# A minibinder for a MerR family transcriptional regulator from Actinomycetes

Target: MTTVYALAVPARLSLDRFARQANLHPVMVRRYVALGLLDCSRDAAGELWFSPAAVRRVARVQRLHTDLSLNYTAIGLVMDLLDRVDELESALRRSQARGHEPADPEVPGSAA

Starting binder: MSREREERRELARAILETMEDLRRRLIRLYEEQQRQREENGAEEARANIGFARLIRRIMERLDRIKERFIRLMEEEEEQ

Here is the predicted structure of the unmutated complex.
């Protein structure tokens, strides 16, 4: 009886649903939040809500921890750096799109 | 120089400074991880190679961003 209610609640996941989608125990989800590795919002009742996009973020943390043997402090730094690089790439792409607005036709062949 | 070009020049400086700051933080992170792993022996060797590769890939992304940004700025100044 809840199909219409997505309009009243942002497309966000409860702790239990997020944990299932990320394949991570809810206790560890709370630990990632406490360590600053994972963002969430908190409602007035104190319940935690997660973006579906953060499922990929959890997978990245797990890879860094398991495959590269990084402690969670180092993982947090790597994740922050990757976020900053992603933001710069996006800003550059937006600036290129703005600079690629239809321009006057250029003279074909620079040697002409 | 127009007001728009001046604003863009200020933004470019801020972006380049941000990229250099990220580069320094990456190098510091790498050096700290190396110091910690010198005490753990061979089992950390594969993880250390993987970490060095990750750092190099991020640095390469920063280099490409810098080159593309400088090229974009040069093209717009010619117009």
């Amino acid at each position: 009886m809840t199909t219409v209610y997505a309009l009243a609640v942002p497309a966000r996941l409860s702790l239990d649903r997020f944990a299932r989608q990320a394949n991570l125990h809810p206790v560890m989800v709370r630990r990632y939040v406490a360590l600053g590795l994972l963002d969430c919002s908190r409602d007035a009742a104190g319940e935690l809500w997660f973006s579906p996009a953060a499922v990929r973020r959890v997978a990245r943390v797990q890879r860094l921890h398991t495959d590269l043997s990084l402690n969670y402090t180092a993982i947090g730094l790597v994740m922050d750096l990757l976020d900053r690089v992603d933001e710069l790439e996006s800003a550059l792409r937006r600036s290129q799109a703005r600079g690629h607005e239809p321009a006057d036709p250029e003279v074909p062949g620079s040697a002409a | 120089m127009s007001r728009e070009r001046e604003e863009r020049r200020e933004l470019a400086r801020a972006i380049l400074e941000t990229m250099e700051d990220l580069r320094r933080r990456l190098i510091r992170l790498y050096e700290e991880q190396q110091r910690q792993r010198e005490e753990n022996g061979a089992e950390e060797a594969r993880a250390n190679i993987g970490f060095a590769r990750l750092i190099r890939r991020i640095m390469e992304r920063l280099d490409r961003i810098k080159e593309r940004f400088i090229r974009l700025m040069e093209e717009e100044e010619e117009q």

All structures and binding outcomes here are computed predictions, with no experimental measurements behind them.

## Opposite the target's L88 and S95

Design 1. Is I15->E affinity-enhancing, affinity-reducing or neutral relative to the starting binder, our first baseline?

Prediction: Neutral. On binder helix 1, glutamate rests against target L88 as isoleucine does, perhaps through its nonpolar stem. Binder R8 loses its hydrogen bond to target S95 at no evident cost. The baseline stays.

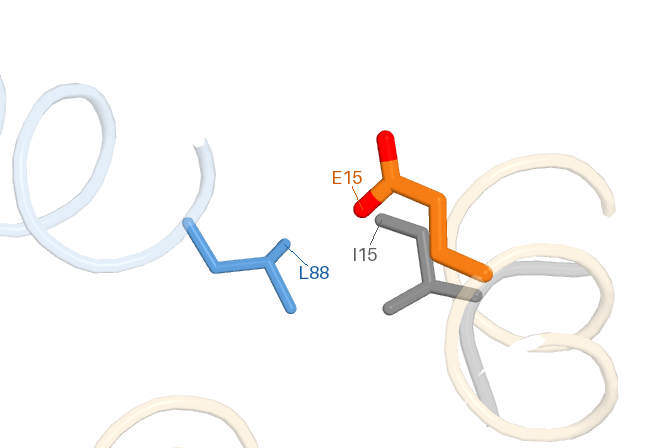
I15->E beside target L88, with the old binder overlaid on the new pose, the old side chain gray, the new one orange and target residues blue. Throughout, dashed lines are the polar contacts of just the one model drawn; the text counts only contacts that most of the models share.

Design 2. What effect does R8->E/D21->E have on affinity?

Prediction: No discernible effect. Glutamate at 8 gives up the hydrogen bond to target S95, and position 21, also on helix 1, makes no lasting contact either way. The bond again looks dispensable, and the baseline stays.

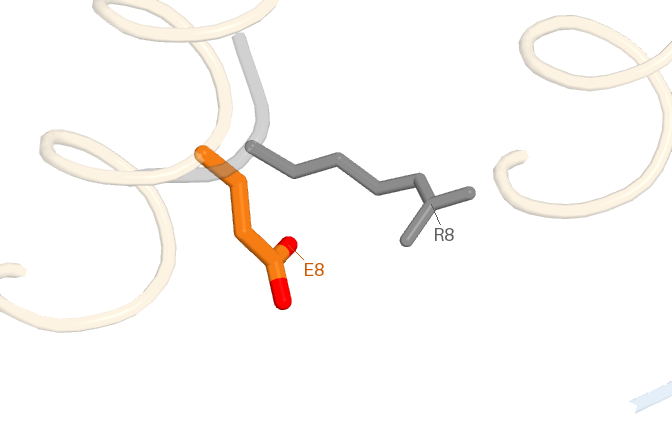
R8->E, with the old binder overlaid on the new pose and no target residue near enough to draw.

## Around the target's L68 and L70

Design 3. Would R37->S/I65->M leave binding unaffected?

Prediction: No, binding would drop sharply. In the baseline, R37 on helix 1 hydrogen-bonds to the backbone of target L68, and I65 on helix 2 lies against target L88 and E89. Serine may be too short for the first role, or methionine too flexible for the second, but the variant cannot be placed reliably enough to tell. Both changes are dropped.

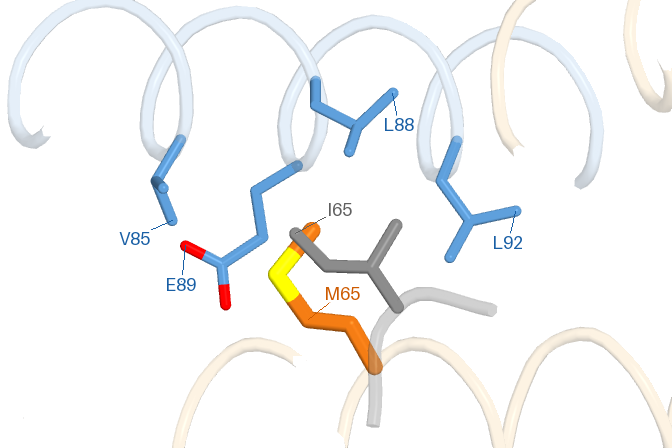
I65->M with target V85, L88, E89 and L92.

Design 4. Does Y30->H enhance affinity, reduce it or do neither?

Prediction: Neither. This helix 1 position has no stable contact with the target as tyrosine or histidine, which probably explains the tolerance. The baseline stays.

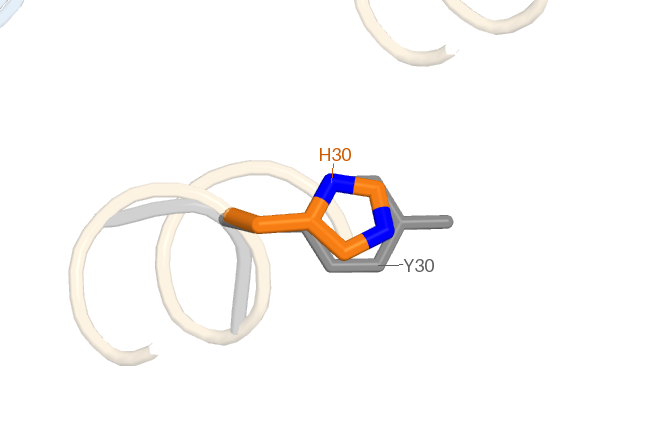
Y30->H, with no target residue within drawing range.

Design 5. How does affinity respond to L54->M/L72->F?

Prediction: Affinity decreases. On helix 2, L54 sits against target L68, while L72 only grazes target L92, S95 and Q96. Both replacements remain hydrophobic, so shape may be the difficulty, though the variant's pose is too uncertain to show it. Neither is kept.

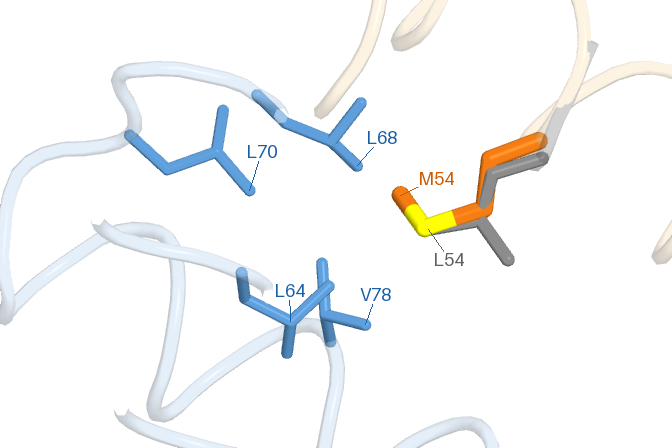
L54->M with target L64, L68, L70 and V78.

Design 6. Is it true that Q33->V/G50->L would make no difference to binding?

Prediction: No, binding would rise. Valine on helix 1 keeps glutamine's contact with target L70, offering it a wholly nonpolar surface. On helix 2, glycine hardly reaches target L68, whereas leucine packs against it and is joined by binder F51. The binder loses the contacts from R8 to target S95 and from L22 to target L81.

Better coverage of the target's L68 and L70 is a plausible cause, and leucine also favors a helix more than glycine does, but neither change can take the credit alone. This design becomes the baseline.

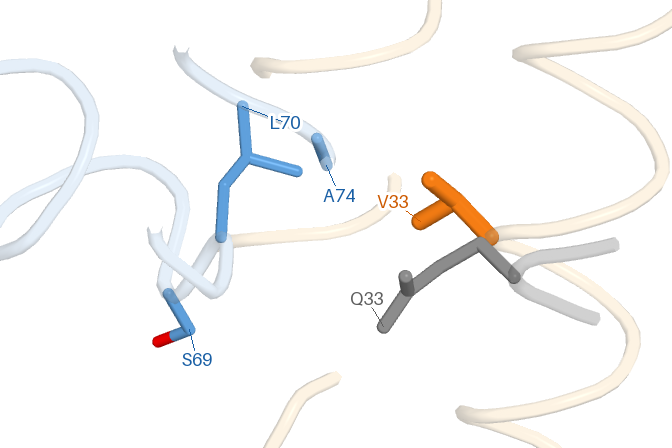
Q33->V with target S69, L70 and A74.

## Along the target's L77 to L88

Design 7. Should L22->Y/R37->V be classed as affinity-enhancing, affinity-reducing or neutral?

Prediction: Strongly affinity-reducing, with no dependable pose. L22 on helix 1 lies against target R84, where tyrosine may be too bulky. Valine at 37 cannot make arginine's side-chain hydrogen bond to the backbone of target L68. Either change could be responsible, and the baseline stays.

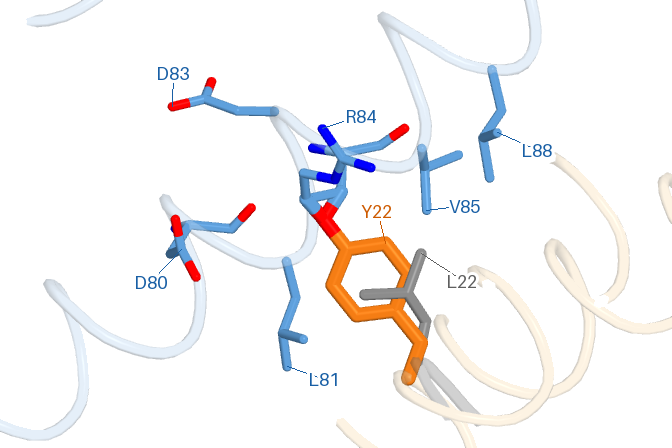
L22->Y with target D80, L81, R84, V85 and L88.

Design 8. What does L29->Y/F69->Y do to affinity?

Prediction: Affinity decreases. L29 on helix 1 nestles against target A74, L77 and V78. Tyrosine there loses V78, and binder V33 comes away from target L70. Position 69 on helix 2 meets target L92 with either ring. The lost contacts suggest a poor fit at 29, although that change is not tested alone. Both are discarded.

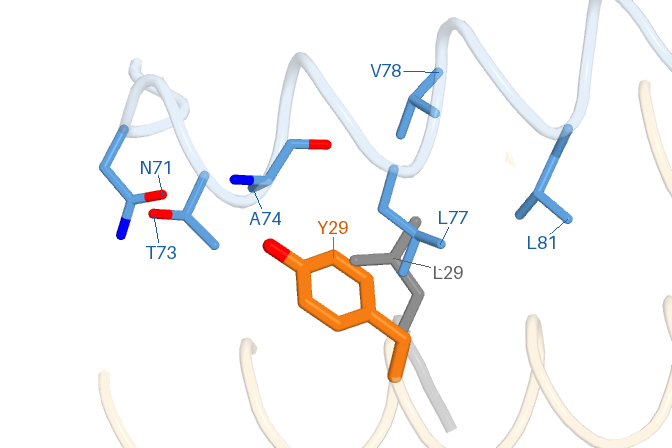
L29->Y with target A74, L77, V78 and L81.

Design 9. Would binding be unchanged by E44->H/L62->N?

Prediction: No, it would drop. Position 44, in the binder's loop, only brushes target S69 before and after. On helix 2, L62 covers target V85, and polar asparagine lets that contact go. The lost hydrophobic packing is the likelier cause, and the baseline stays.

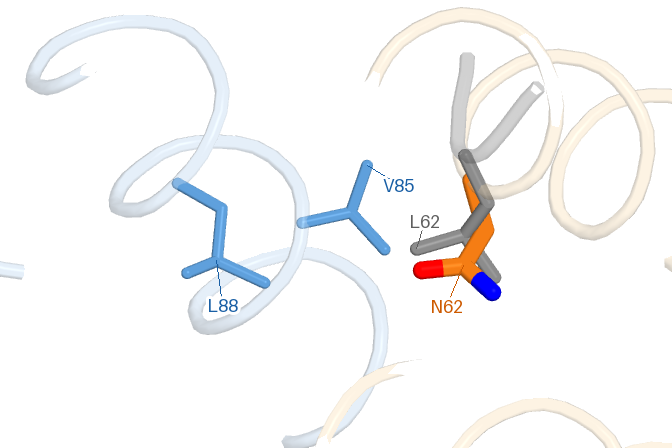
L62->N with target V85 and L88.

Design 10. Is A12->L/L26->N enhancing, reducing or neutral for affinity?

Prediction: Affinity-enhancing. Both changes lie on helix 1. Leucine at 12 just reaches target L92 and S95, where alanine has no steady contact, and asparagine at 26 preserves the contact with target L81. Binder I15 gains target L92 and binder L22 gains target L81 and V85, while binder F69 eases off L92.

Helix 1 may be seating more closely, but the contacts do not reveal which change does this. The pair enters the baseline.

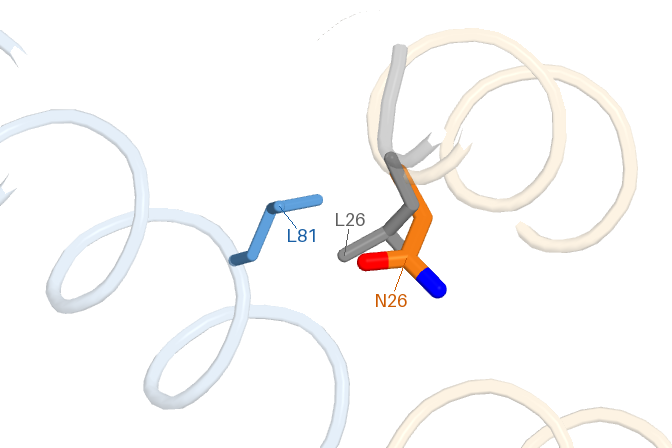
L26->N with target L81.

## Helix 2 against the target's L68

Design 11. How does A47->V affect affinity?

Prediction: No discernible effect. Valine touches target L68 just as alanine does. Binder E43 gains a hydrogen bond to target S69, but binder L50 leaves target D67 and binder F51 leaves L68. These shifts may cancel, and alanine stays.

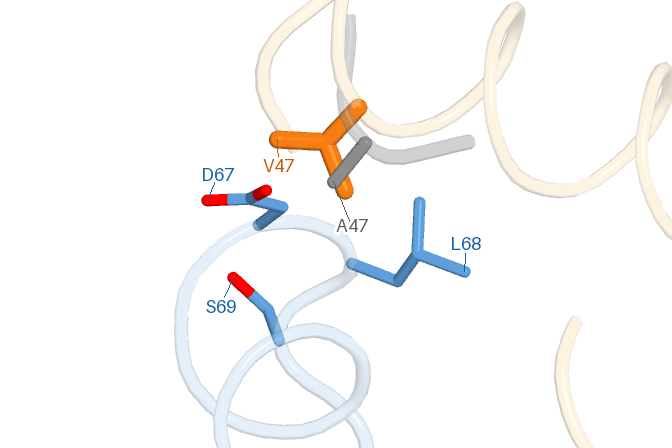
A47->V with target D67, L68 and S69.

Design 12. Is it true that L54->V/R61->N would leave binding as it is?

Prediction: No, binding would fall steeply. In the baseline, L54 spans target L68 and V78, while R61 lies over target V85 and forms salt bridges with target D86 and E89. Valine has less reach, and asparagine has neither arginine's length nor its charge. Both losses could matter, but no trustworthy pose emerges to check this. The baseline stays.

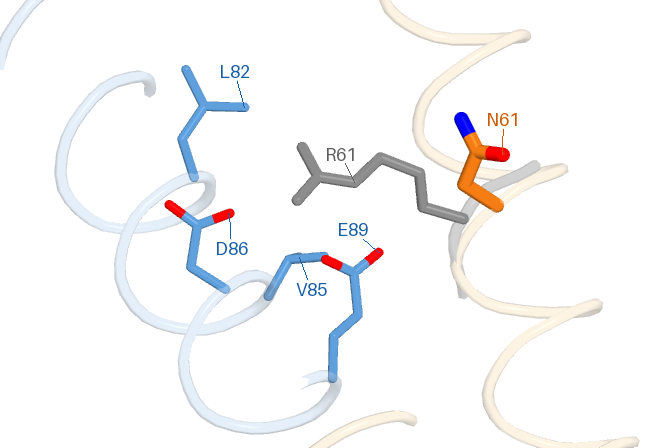
R61->N with target L82, V85, D86 and E89, the variant overlaid on the earlier design's pose.

## Near the target's L92 and Q96

Design 13. Does F69->T enhance affinity, reduce it or do neither?

Prediction: It enhances affinity. Both side chains make only glancing contact with target L92, so the local contacts do not explain the gain. Farther away, binder L22 picks up target L88, hinting that removing the ring lets the helices settle. T69 joins the baseline.

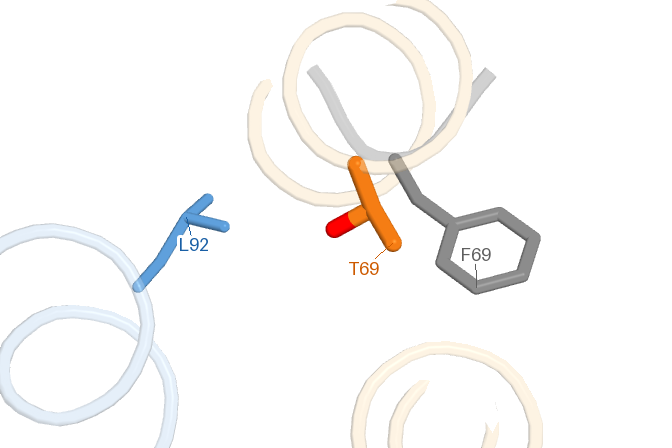
F69->T with target L92.

Design 14. What is the effect of T69->V on affinity?

Prediction: None discernible. Valine presses more fully on target L92, while the contacts from binder R8 to target S95 and binder I58 to target L81 disappear. Since valine resembles threonine in shape, compact size probably matters more here than the hydroxyl. Threonine stays.

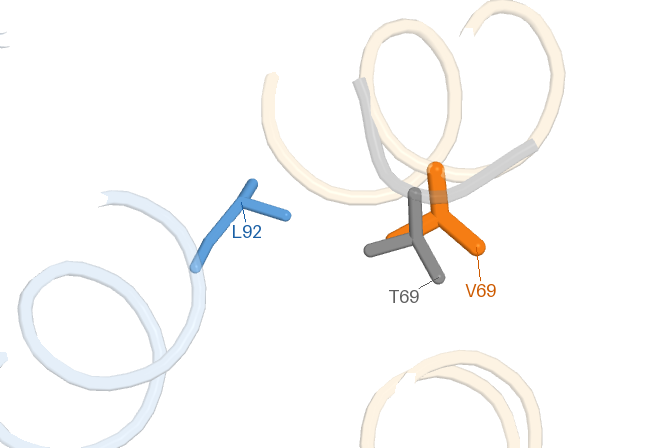
T69->V with target L92.

Design 15. Would R37->P/L72->Y leave binding unaffected?

Prediction: No, binding would drop. Tyrosine at 72 keeps leucine's contact with target Q96 and adds packing and a backbone hydrogen bond at target S95. Proline at 37, however, loses the bond to the backbone of target L68 and may distort helix 1. The binder's hydrogen bonds from Q36 to target N71 and from R8 to S95 also vanish.

Every design replacing R37 fares worse, which suggests it matters, although each carries a second change. The baseline stays.

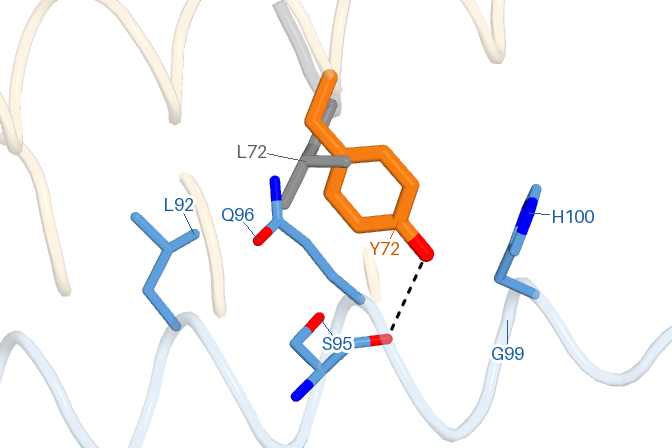
L72->Y with target L92, S95, Q96, G99 and H100.

Design 16. Is I15->E/R68->G affinity-enhancing, affinity-reducing or neutral?

Prediction: Neutral. Glutamate at 15 retains target L88 but loses A91 and L92. Glycine on helix 2 gives up arginine's hydrogen bond to target Q96 and most of its contact with L92. Binder L72 gains target S95, while binder R8 loses it and binder L22 loses target V85. So many losses with so little consequence suggest that this end is forgiving. The baseline stays.

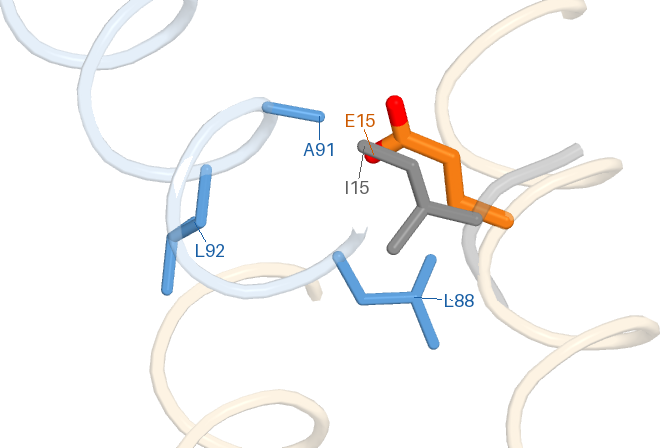
I15->E with target L88, A91 and L92.

## The whole interface

The best binder is design 13, which carries A12->L/L26->N/Q33->V/G50->L/F69->T. It has a confidently modelled interface and is predicted to bind far better than the start.

Final binder: MSREREERRELLRAILETMEDLRRRNIRLYEEVQRQREENGAEEARANILFARLIRRIMERLDRIKERTIRLMEEEEEQ

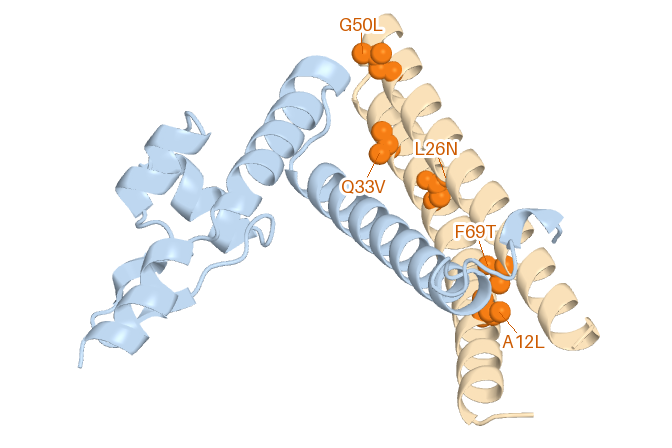
The final complex, with the target pale blue, the binder pale orange and the side chains that differ from the start as orange spheres.

The predictions favor nonpolar coverage of the target's L68 and L70, supplied by binder V33, A47, L50, F51 and L54. They also favor medium-sized aliphatic side chains at binder 22, 29, 58, 62 and 65, along the target's hydrophobic stripe from L77 to L88. Arginine appears well suited to binder 37, where it reaches the backbone of target L68, and to 61, opposite the acidic D86 and E89. Much of this rests on paired changes, so individual contributions remain uncertain.

Binder 69 does best with a compact threonine or valine, asparagine is accommodated at 26, and positions 8, 15, 21, 30, 47 and 68 tolerate the changes tried. The predictions argue against replacing binder R37, L54 or R61, placing aromatic rings at 22, 29 or 72, or putting a short polar side chain at 62.